# Reading a nanobody interface on a DUF302 protein

An aspartate sits in a short loop between two strands of the target, a DUF302 domain-containing protein from Bacteroidota. The starting nanobody covers this loop, neighbouring strands and the beginning of a helix. Nothing here has been assayed: the structures and all effects on binding are a model's predictions.

Target: MEFTGIITKTSTQNFEATYQKLKSIIDNNPNLNIMLELDHQANAAKNGLDLRPTRIIVFGNPKLGTPLMQNAQTIGLDLPQKVLVHEDADGTVKVSYNDPLYLKDRHGLSESEEVLSKVVGALDKITSAATEA

Starting binder: QVQLVESGGGLVQPGGSLRLSCAASGIIFDDRIIGWYRQAPGKQRELVARSASGDRAYYADSVKGRFTISRDNDKSTVYLQMNSLKPEDTAVYYCNIIVGYRRGYGAEYSWGQGTQVTVSS

Predicted starting complex, target first:
Amino acid sequence: MEFTGIITKTSTQNFEATYQKLKSIIDNNPNLNIMLELDHQANAAKNGLDLRPTRIIVFGNPKLGTPLMQNAQTIGLDLPQKVLVHEDADGTVKVSYNDPLYLKDRHGLSESEEVLSKVVGALDKITSAATEA
Amino acid sequence: QVQLVESGGGLVQPGGSLRLSCAASGIIFDDRIIGWYRQAPGKQRELVARSASGDRAYYADSVKGRFTISRDNDKSTVYLQMNSLKPEDTAVYYCNIIVGYRRGYGAEYSWGQGTQVTVSS
Repeated sequence: MEFTGIITKTSTQNFEATYQKLKSIIDNNPNLNIMLELDHQANAAKNGLDLRPTRIIVFGNPKLGTPLMQNAQTIGLDLPQKVLVHEDADGTVKVSYNDPLYLKDRHGLSESEEVLSKVVGALDKITSAATEA
Repeated sequence: QVQLVESGGGLVQPGGSLRLSCAASGIIFDDRIIGWYRQAPGKQRELVARSASGDRAYYADSVKGRFTISRDNDKSTVYLQMNSLKPEDTAVYYCNIIVGYRRGYGAEYSWGQGTQVTVSS
């Protein structure tokens, strides 16, 4: 099942292995900085609520994000980029992120094709590596 | 090359128990997602149980409370303990492993050959 503007890949590994591999790939990239990790399951548990494993890592590079915001400042709502690792009800693990081409359309970007291409490629490479054993 | 071999099937009376094994080779087994499926005559293959991170597991509603999945990483093996068996549990049981993804929520699987479970008086 696909959702508009969301790219999803199925992992060959369990939740924690997938998340740690994703984090390691980002940490080892000198052009990326992790800005936030948010554990939605842990936050739900603090409030007595059940949620399947759900964790998001937020990361970016101002050299890529700033030109996008110069083109359409509202894209700042969707930056920095973020990747969600989540476990489905059937025990499979997914990695999901915003499709940069959807964000292009959402924010009316017009002169950002080269930067968007780099963002598309980076997200695809990072998430493909994180979901393969 | 991934290989999965199921064993432990057989003929059992209603109310009986069986323990299925799925031995894996040709892969790094730890942290992999292994599922048990079954296919009864004239029906589609259905997910029965899947192991998840830590001690979490998924079970189909039809087997909850009766079946238990477990794994032994040292032996690269996943087990399915089946208790309180019913005639409706009669099927070929397969294990599988996710070996890749398809766009969206789809996955590529590698399957074992299956083991027959027959529950009959």

Numbering is sequential along each chain, with no antibody scheme. Each step makes one replacement in the incumbent, the best binder so far.

## Step 1: I to W at position 33

Q: Binder I33, in CDR1, rests against target Q13, N14 and V93. With W here, how well is the binder predicted to bind?

A: Probably far less well, so I33 stays. The variant cannot be placed reliably on the target. The large indole may not fit where isoleucine does.

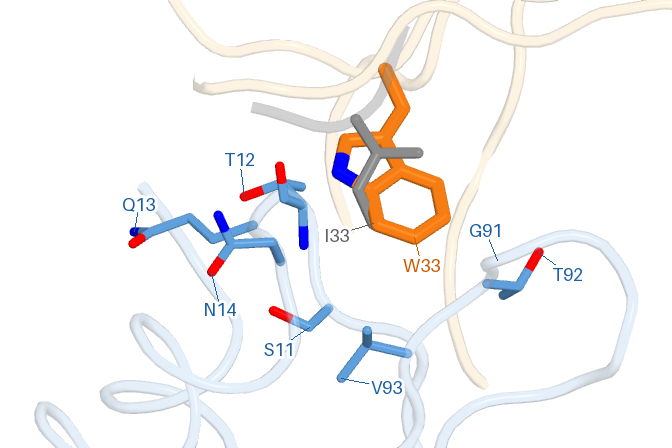
I to W at position 33 near target Q13, N14 and V93, with the old side chain gray, the new one orange and target residues blue. Only one of the repeated predictions is pictured each time, with dashes for its possible hydrogen bonds; the text follows the consensus of the predictions, so the two can differ.

## Step 2: Y to T at position 58

Q: Binder Y58, in CDR2, lies over target A89, D90 and G91. What does T do to the modelled interaction?

A: It loosens it greatly, and Y58 stays. No dependable binding arrangement emerges. Threonine is probably too short to cover the loop as a flat ring can.

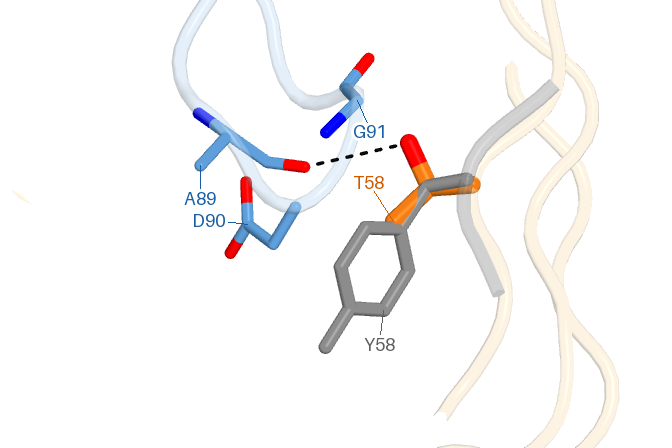
Y to T at position 58, beside target A89, D90 and G91.

## Step 3: Y to L at position 101

Q: Binder Y101, in CDR3, leans on target K9 and T10. Does the L variant lose predicted affinity?

A: Yes, and it is discarded. Leucine only grazes target T10, S128, T131 and E132, while binder Y105 loses target H86. A purely hydrophobic side chain seems ill suited to these polar surroundings.

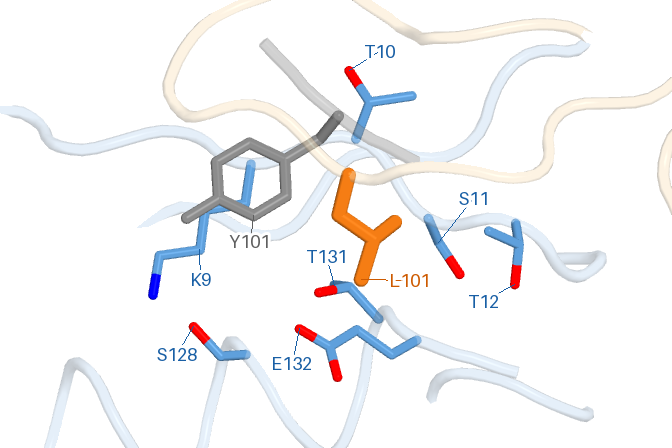
Y to L at position 101, among target K9, T10, S128, T131 and E132.

## Step 4: Y to S at position 101

Q: With S replacing that same tyrosine against target K9 and T10, how well is the binder expected to bind?

A: Probably better, and this becomes the incumbent. Serine hydrogen-bonds to target T131 and the T10 backbone. Binder R102 and G104 also gain backbone hydrogen bonds to T10, although I98 and Y105 lose some packing. A small polar residue may let CDR3 settle closer to the strand.

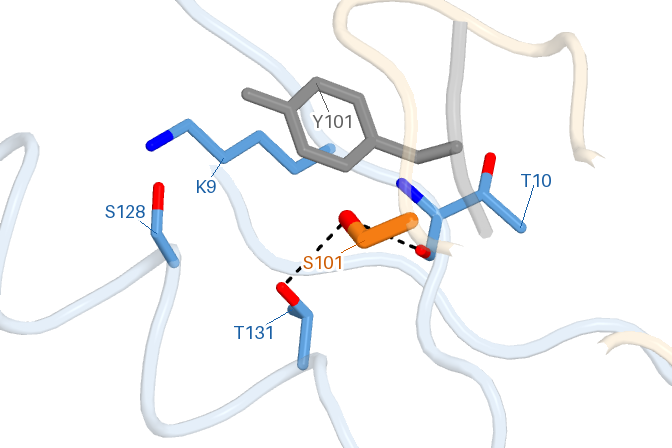
Y to S at position 101, near target K9, T10 and T131.

## Step 5: G to N at position 106

Q: The backbone of binder G106, in CDR3, hydrogen-bonds to target T10. What does N do to the predicted interaction?

A: Nothing notable; the interaction holds, and the incumbent keeps G106. Asparagine merely brushes T10, so the lost bond appears dispensable.

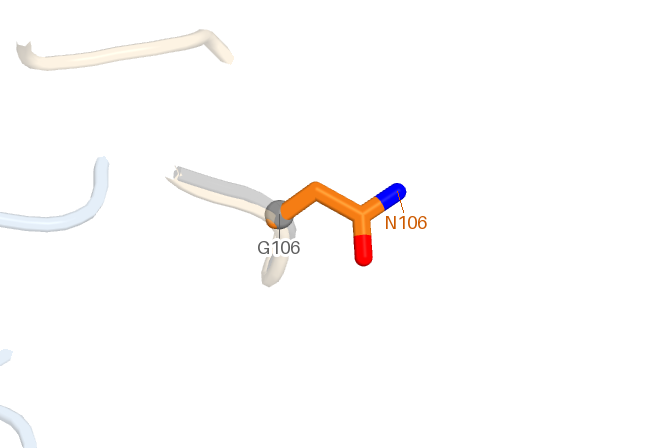
G to N at position 106, with no target residue near enough to draw.

## Step 6: Y to G at position 105

Q: Binder Y105, in CDR3, contacts target M1, F3, T8 and K94. Does the G variant lose predicted affinity?

A: No, it gains affinity and is carried forward. The glycine backbone hydrogen-bonds to target T10. Binder R32, I98 and S101 gain packing on target T12, T10 and K9 respectively, though S101 leaves T131 and binder R56 leaves target P53. Glycine's flexibility may allow a fit worth more than the ring's contacts.

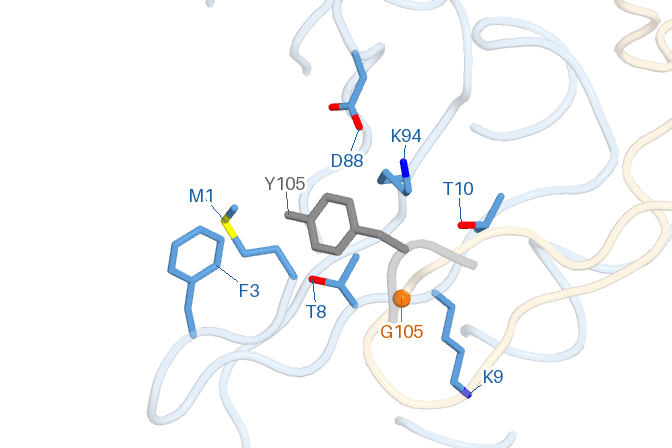
Y to G at position 105, near target M1, F3, T8, T10 and K94.

## Step 7: G to A at position 100

Q: Binder G100, in CDR3, skims target T10 and T12. With A here, how well is the binder predicted to bind?

A: Probably about as well, so G100 remains. Alanine only skims T12, and binder G105 gains a backbone hydrogen bond with target T8. The methyl group seems tolerated but adds little.

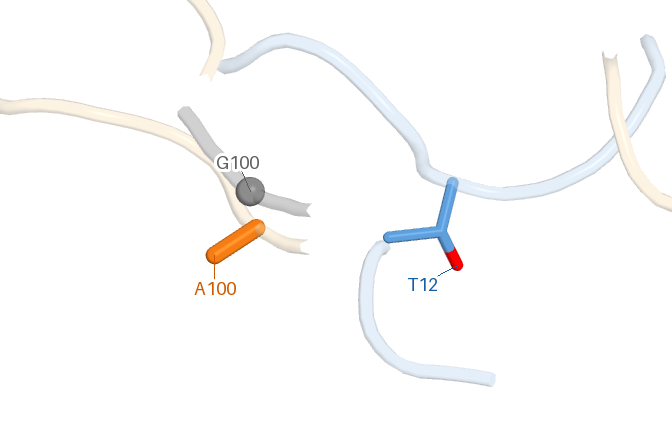
G to A at position 100, beside target T12.

## Step 8: R to H at position 50

Q: Binder R50, in CDR2, forms a salt bridge with target D90, hydrogen-bonds to its backbone and lies against G91 and T92. What does H do to the modelled interaction?

A: It loosens it, and R50 stays. Histidine touches D90 and keeps the backbone bond, but loses the salt bridge, G91 and T92. Shorter and mostly uncharged, it probably cannot span the loop as arginine does.

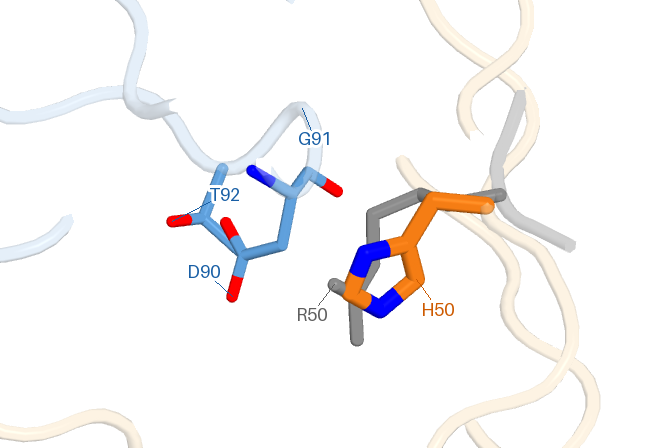
R to H at position 50, facing target D90, G91 and T92.

## Step 9: S to T at position 53

Q: Binder S53, in CDR2, touches target N14 and hydrogen-bonds to the F15 backbone. Does the T variant lose predicted affinity?

A: No, affinity is preserved, and the incumbent is unchanged. Threonine gives up the N14 packing but keeps the F15 bond, presumably the more important feature of either hydroxyl residue.

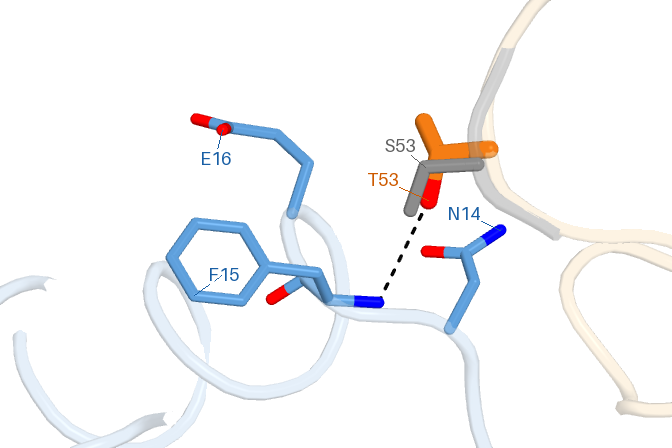
S to T at position 53, near target N14, F15 and E16.

## Step 10: A to D at position 107

Q: Binder A107, in CDR3, sits against target T10. With D here, how well is the binder expected to bind?

A: Probably far less well, so A107 stays. Aspartate touches and hydrogen-bonds to T10, but binder G105 loses its own bond there. That exchange hardly explains so large a drop; partly burying a charge may contribute.

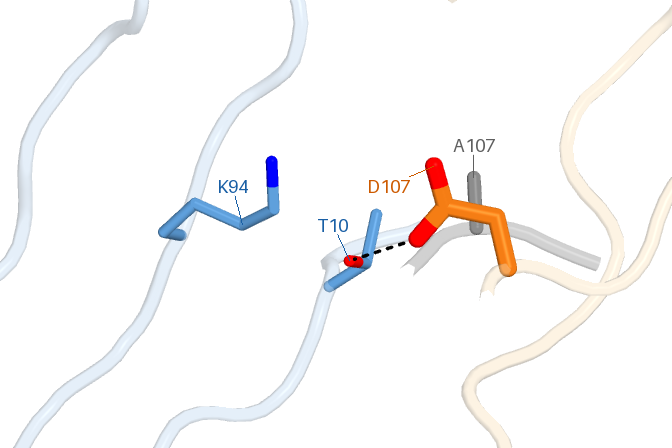
A to D at position 107, near target T10 and K94.

## Step 11: G to P at position 105

Q: Binder G105 hydrogen-bonds to target T10 through its backbone. What does P do to the predicted interaction?

A: It loosens it, and G105 stays. Proline touches target M1, but the T10 bond disappears. Binder S101 returns to target T131, and the packing that R32, I98 and S101 gained in step 6 is lost. Rigid and lacking a backbone NH, proline probably prevents the fit that glycine allows.

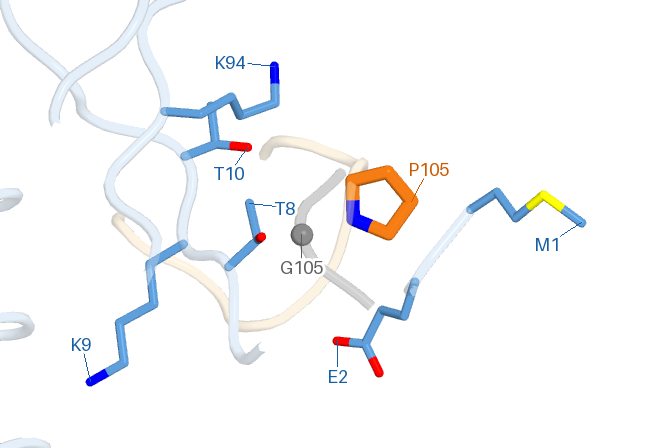
G to P at position 105, near target M1, T8 and T10.

## Step 12: D to Y at position 31

Q: Binder D31, in CDR1, touches target A17 and hydrogen-bonds to N14, both backbone to backbone and through a side chain. Does the Y variant lose predicted affinity?

A: No, affinity is preserved, and D31 is retained. Tyrosine keeps the backbone pairing and the A17 contact, suggesting that the side-chain bond matters little.

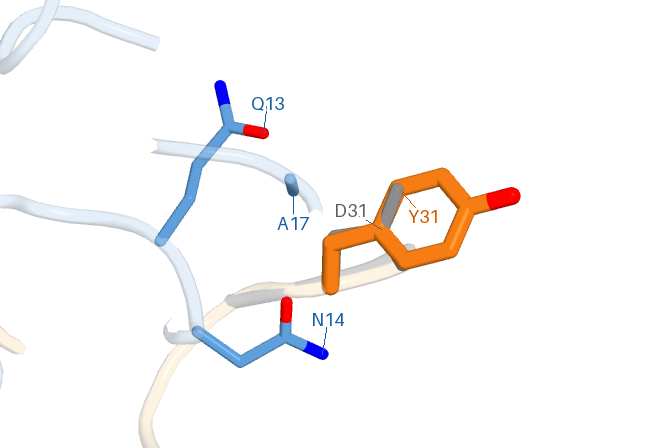
D to Y at position 31, beside target Q13, N14 and A17.

## Step 13: A to Y at position 52

Q: Binder A52, in CDR2, makes only glancing contact with target N14 and E87. With Y here, how well is the binder predicted to bind?

A: Probably far less well, so A52 stays. The new residue hydrogen-bonds to target N14, E87 and G91. However, binder D31 loses a hydrogen bond to N14, and binder R50 loses its D90 salt bridge and T92 contact. The ring seems to win its contacts by crowding its neighbours.

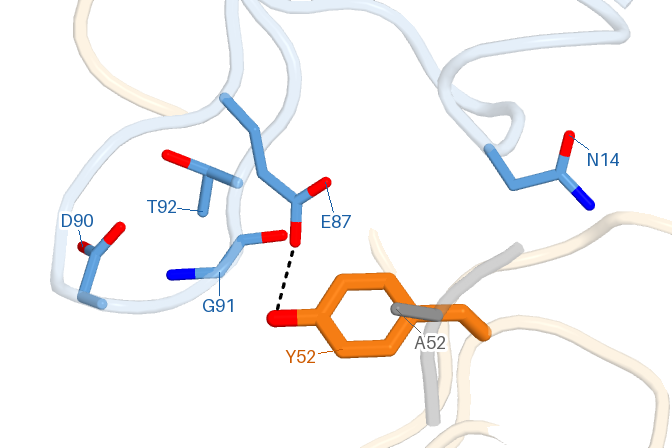
A to Y at position 52, among target N14, E87, D90, G91 and T92.

## Step 14: I to Y at position 33

Q: In the incumbent, binder I33 pairs backbones with target T12 and nestles against T12, Q13, N14 and V93. What does Y do to the modelled interaction?

A: It loosens it greatly, and I33 stays. Tyrosine keeps N14 and V93 and hydrogen-bonds to the target G91 backbone, but loses T12 and Q13. Together with the tryptophan result, this suggests a space too tight for aromatic rings.

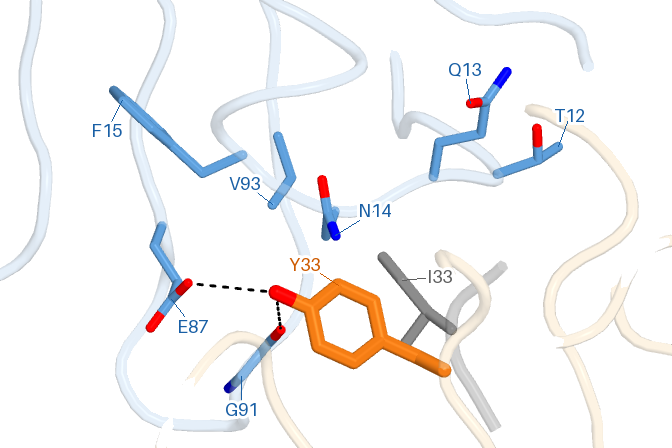
I to Y at position 33, among target T12, Q13, N14, G91 and V93.

## Step 15: R to L at position 50

Q: Binder R50 still pairs with target D90 and reaches G91 and T92. Does the L variant lose predicted affinity?

A: Yes, heavily, so R50 stays. The model finds no convincing placement for this variant. Leucine lacks arginine's reach and even histidine's side-chain hydrogen bonding, which may explain why it fares worse than either.

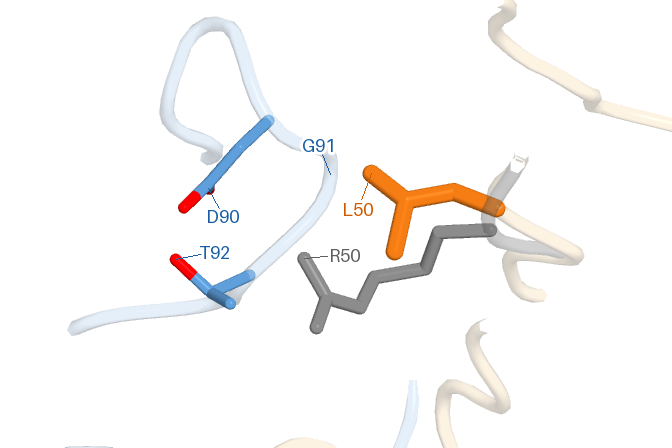
R to L at position 50, overlaid on the incumbent's pose beside target D90, G91 and T92.

## Step 16: S to D at position 53

Q: Binder S53 meets target N14 and the F15 backbone at the start of a helix. With D here, how well is the binder expected to bind?

A: Probably better, and this becomes the incumbent. Aspartate lies against N14 and F15 and hydrogen-bonds to the backbones of both F15 and E16, while binder Y58 gains target R52. A carboxylate probably caps the helix's exposed NH groups better than serine or threonine. The predicted gain comes despite the like charge of nearby target E87 and the loss of binder R50's salt bridge.

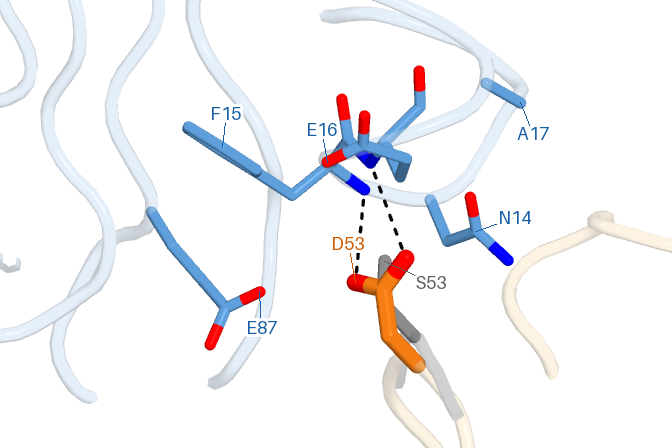
S to D at position 53, near target N14, F15, E16 and E87.

## Step 17: G to H at position 105

Q: Binder G105 retains its backbone hydrogen bond to target T10. What does H do to the predicted interaction?

A: It loosens it, and G105 stays. Histidine scarcely reaches T10, binder I98 loses target T10 and T92, and binder S101 loses target K9. Like tyrosine and proline, it may keep CDR3 from lying snugly along the strand.

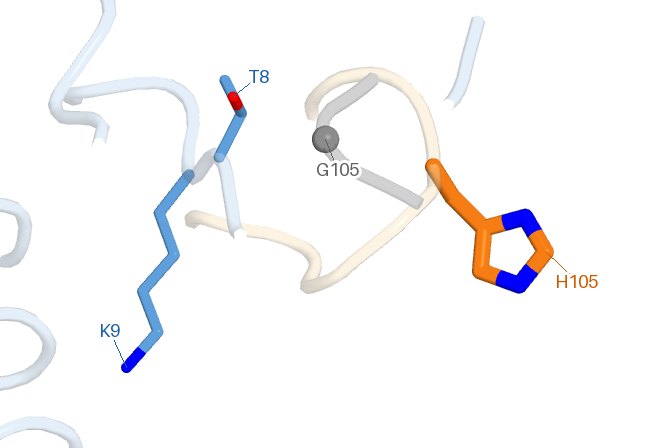
G to H at position 105, near target T8 and K9.

## What this target wants from a binder

The best design carries Y to S at position 101, Y to G at position 105 and S to D at position 53. It is predicted to bind far better than the starting nanobody, with a confidently modelled interface.

Final binder: QVQLVESGGGLVQPGGSLRLSCAASGIIFDDRIIGWYRQAPGKQRELVARSADGDRAYYADSVKGRFTISRDNDKSTVYLQMNSLKPEDTAVYYCNIIVGSRRGGGAEYSWGQGTQVTVSS

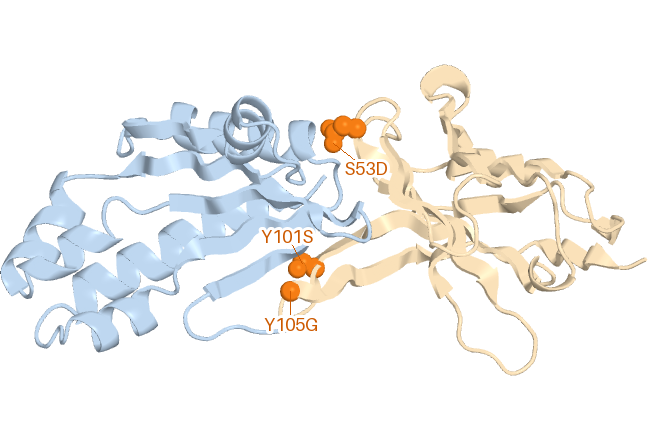
The final complex, with the target pale blue, the binder pale orange and side chains that differ from the start as orange spheres.

Over the target's D90 loop, the predictions favor a long, hydrogen-bonding arginine at binder position 50 and a broad tyrosine at 58. Arginine's reach may matter more than its salt bridge, which the best design lacks. Against target Q13, N14 and V93, they favor a compact isoleucine at binder position 33, and at the helix start, a capping aspartate at 53.

Along the target strand around T10, they favor small binder residues: serine at 101, glycine at 105 and alanine at 107. Binder positions 31, 100 and 106 tolerate the replacements tried, without clear benefit.

The predictions argue against aromatic bulk at binder positions 33 and 52, shorter side chains at 50 and 58, leucine at 101, rings at 105 and aspartate at 107.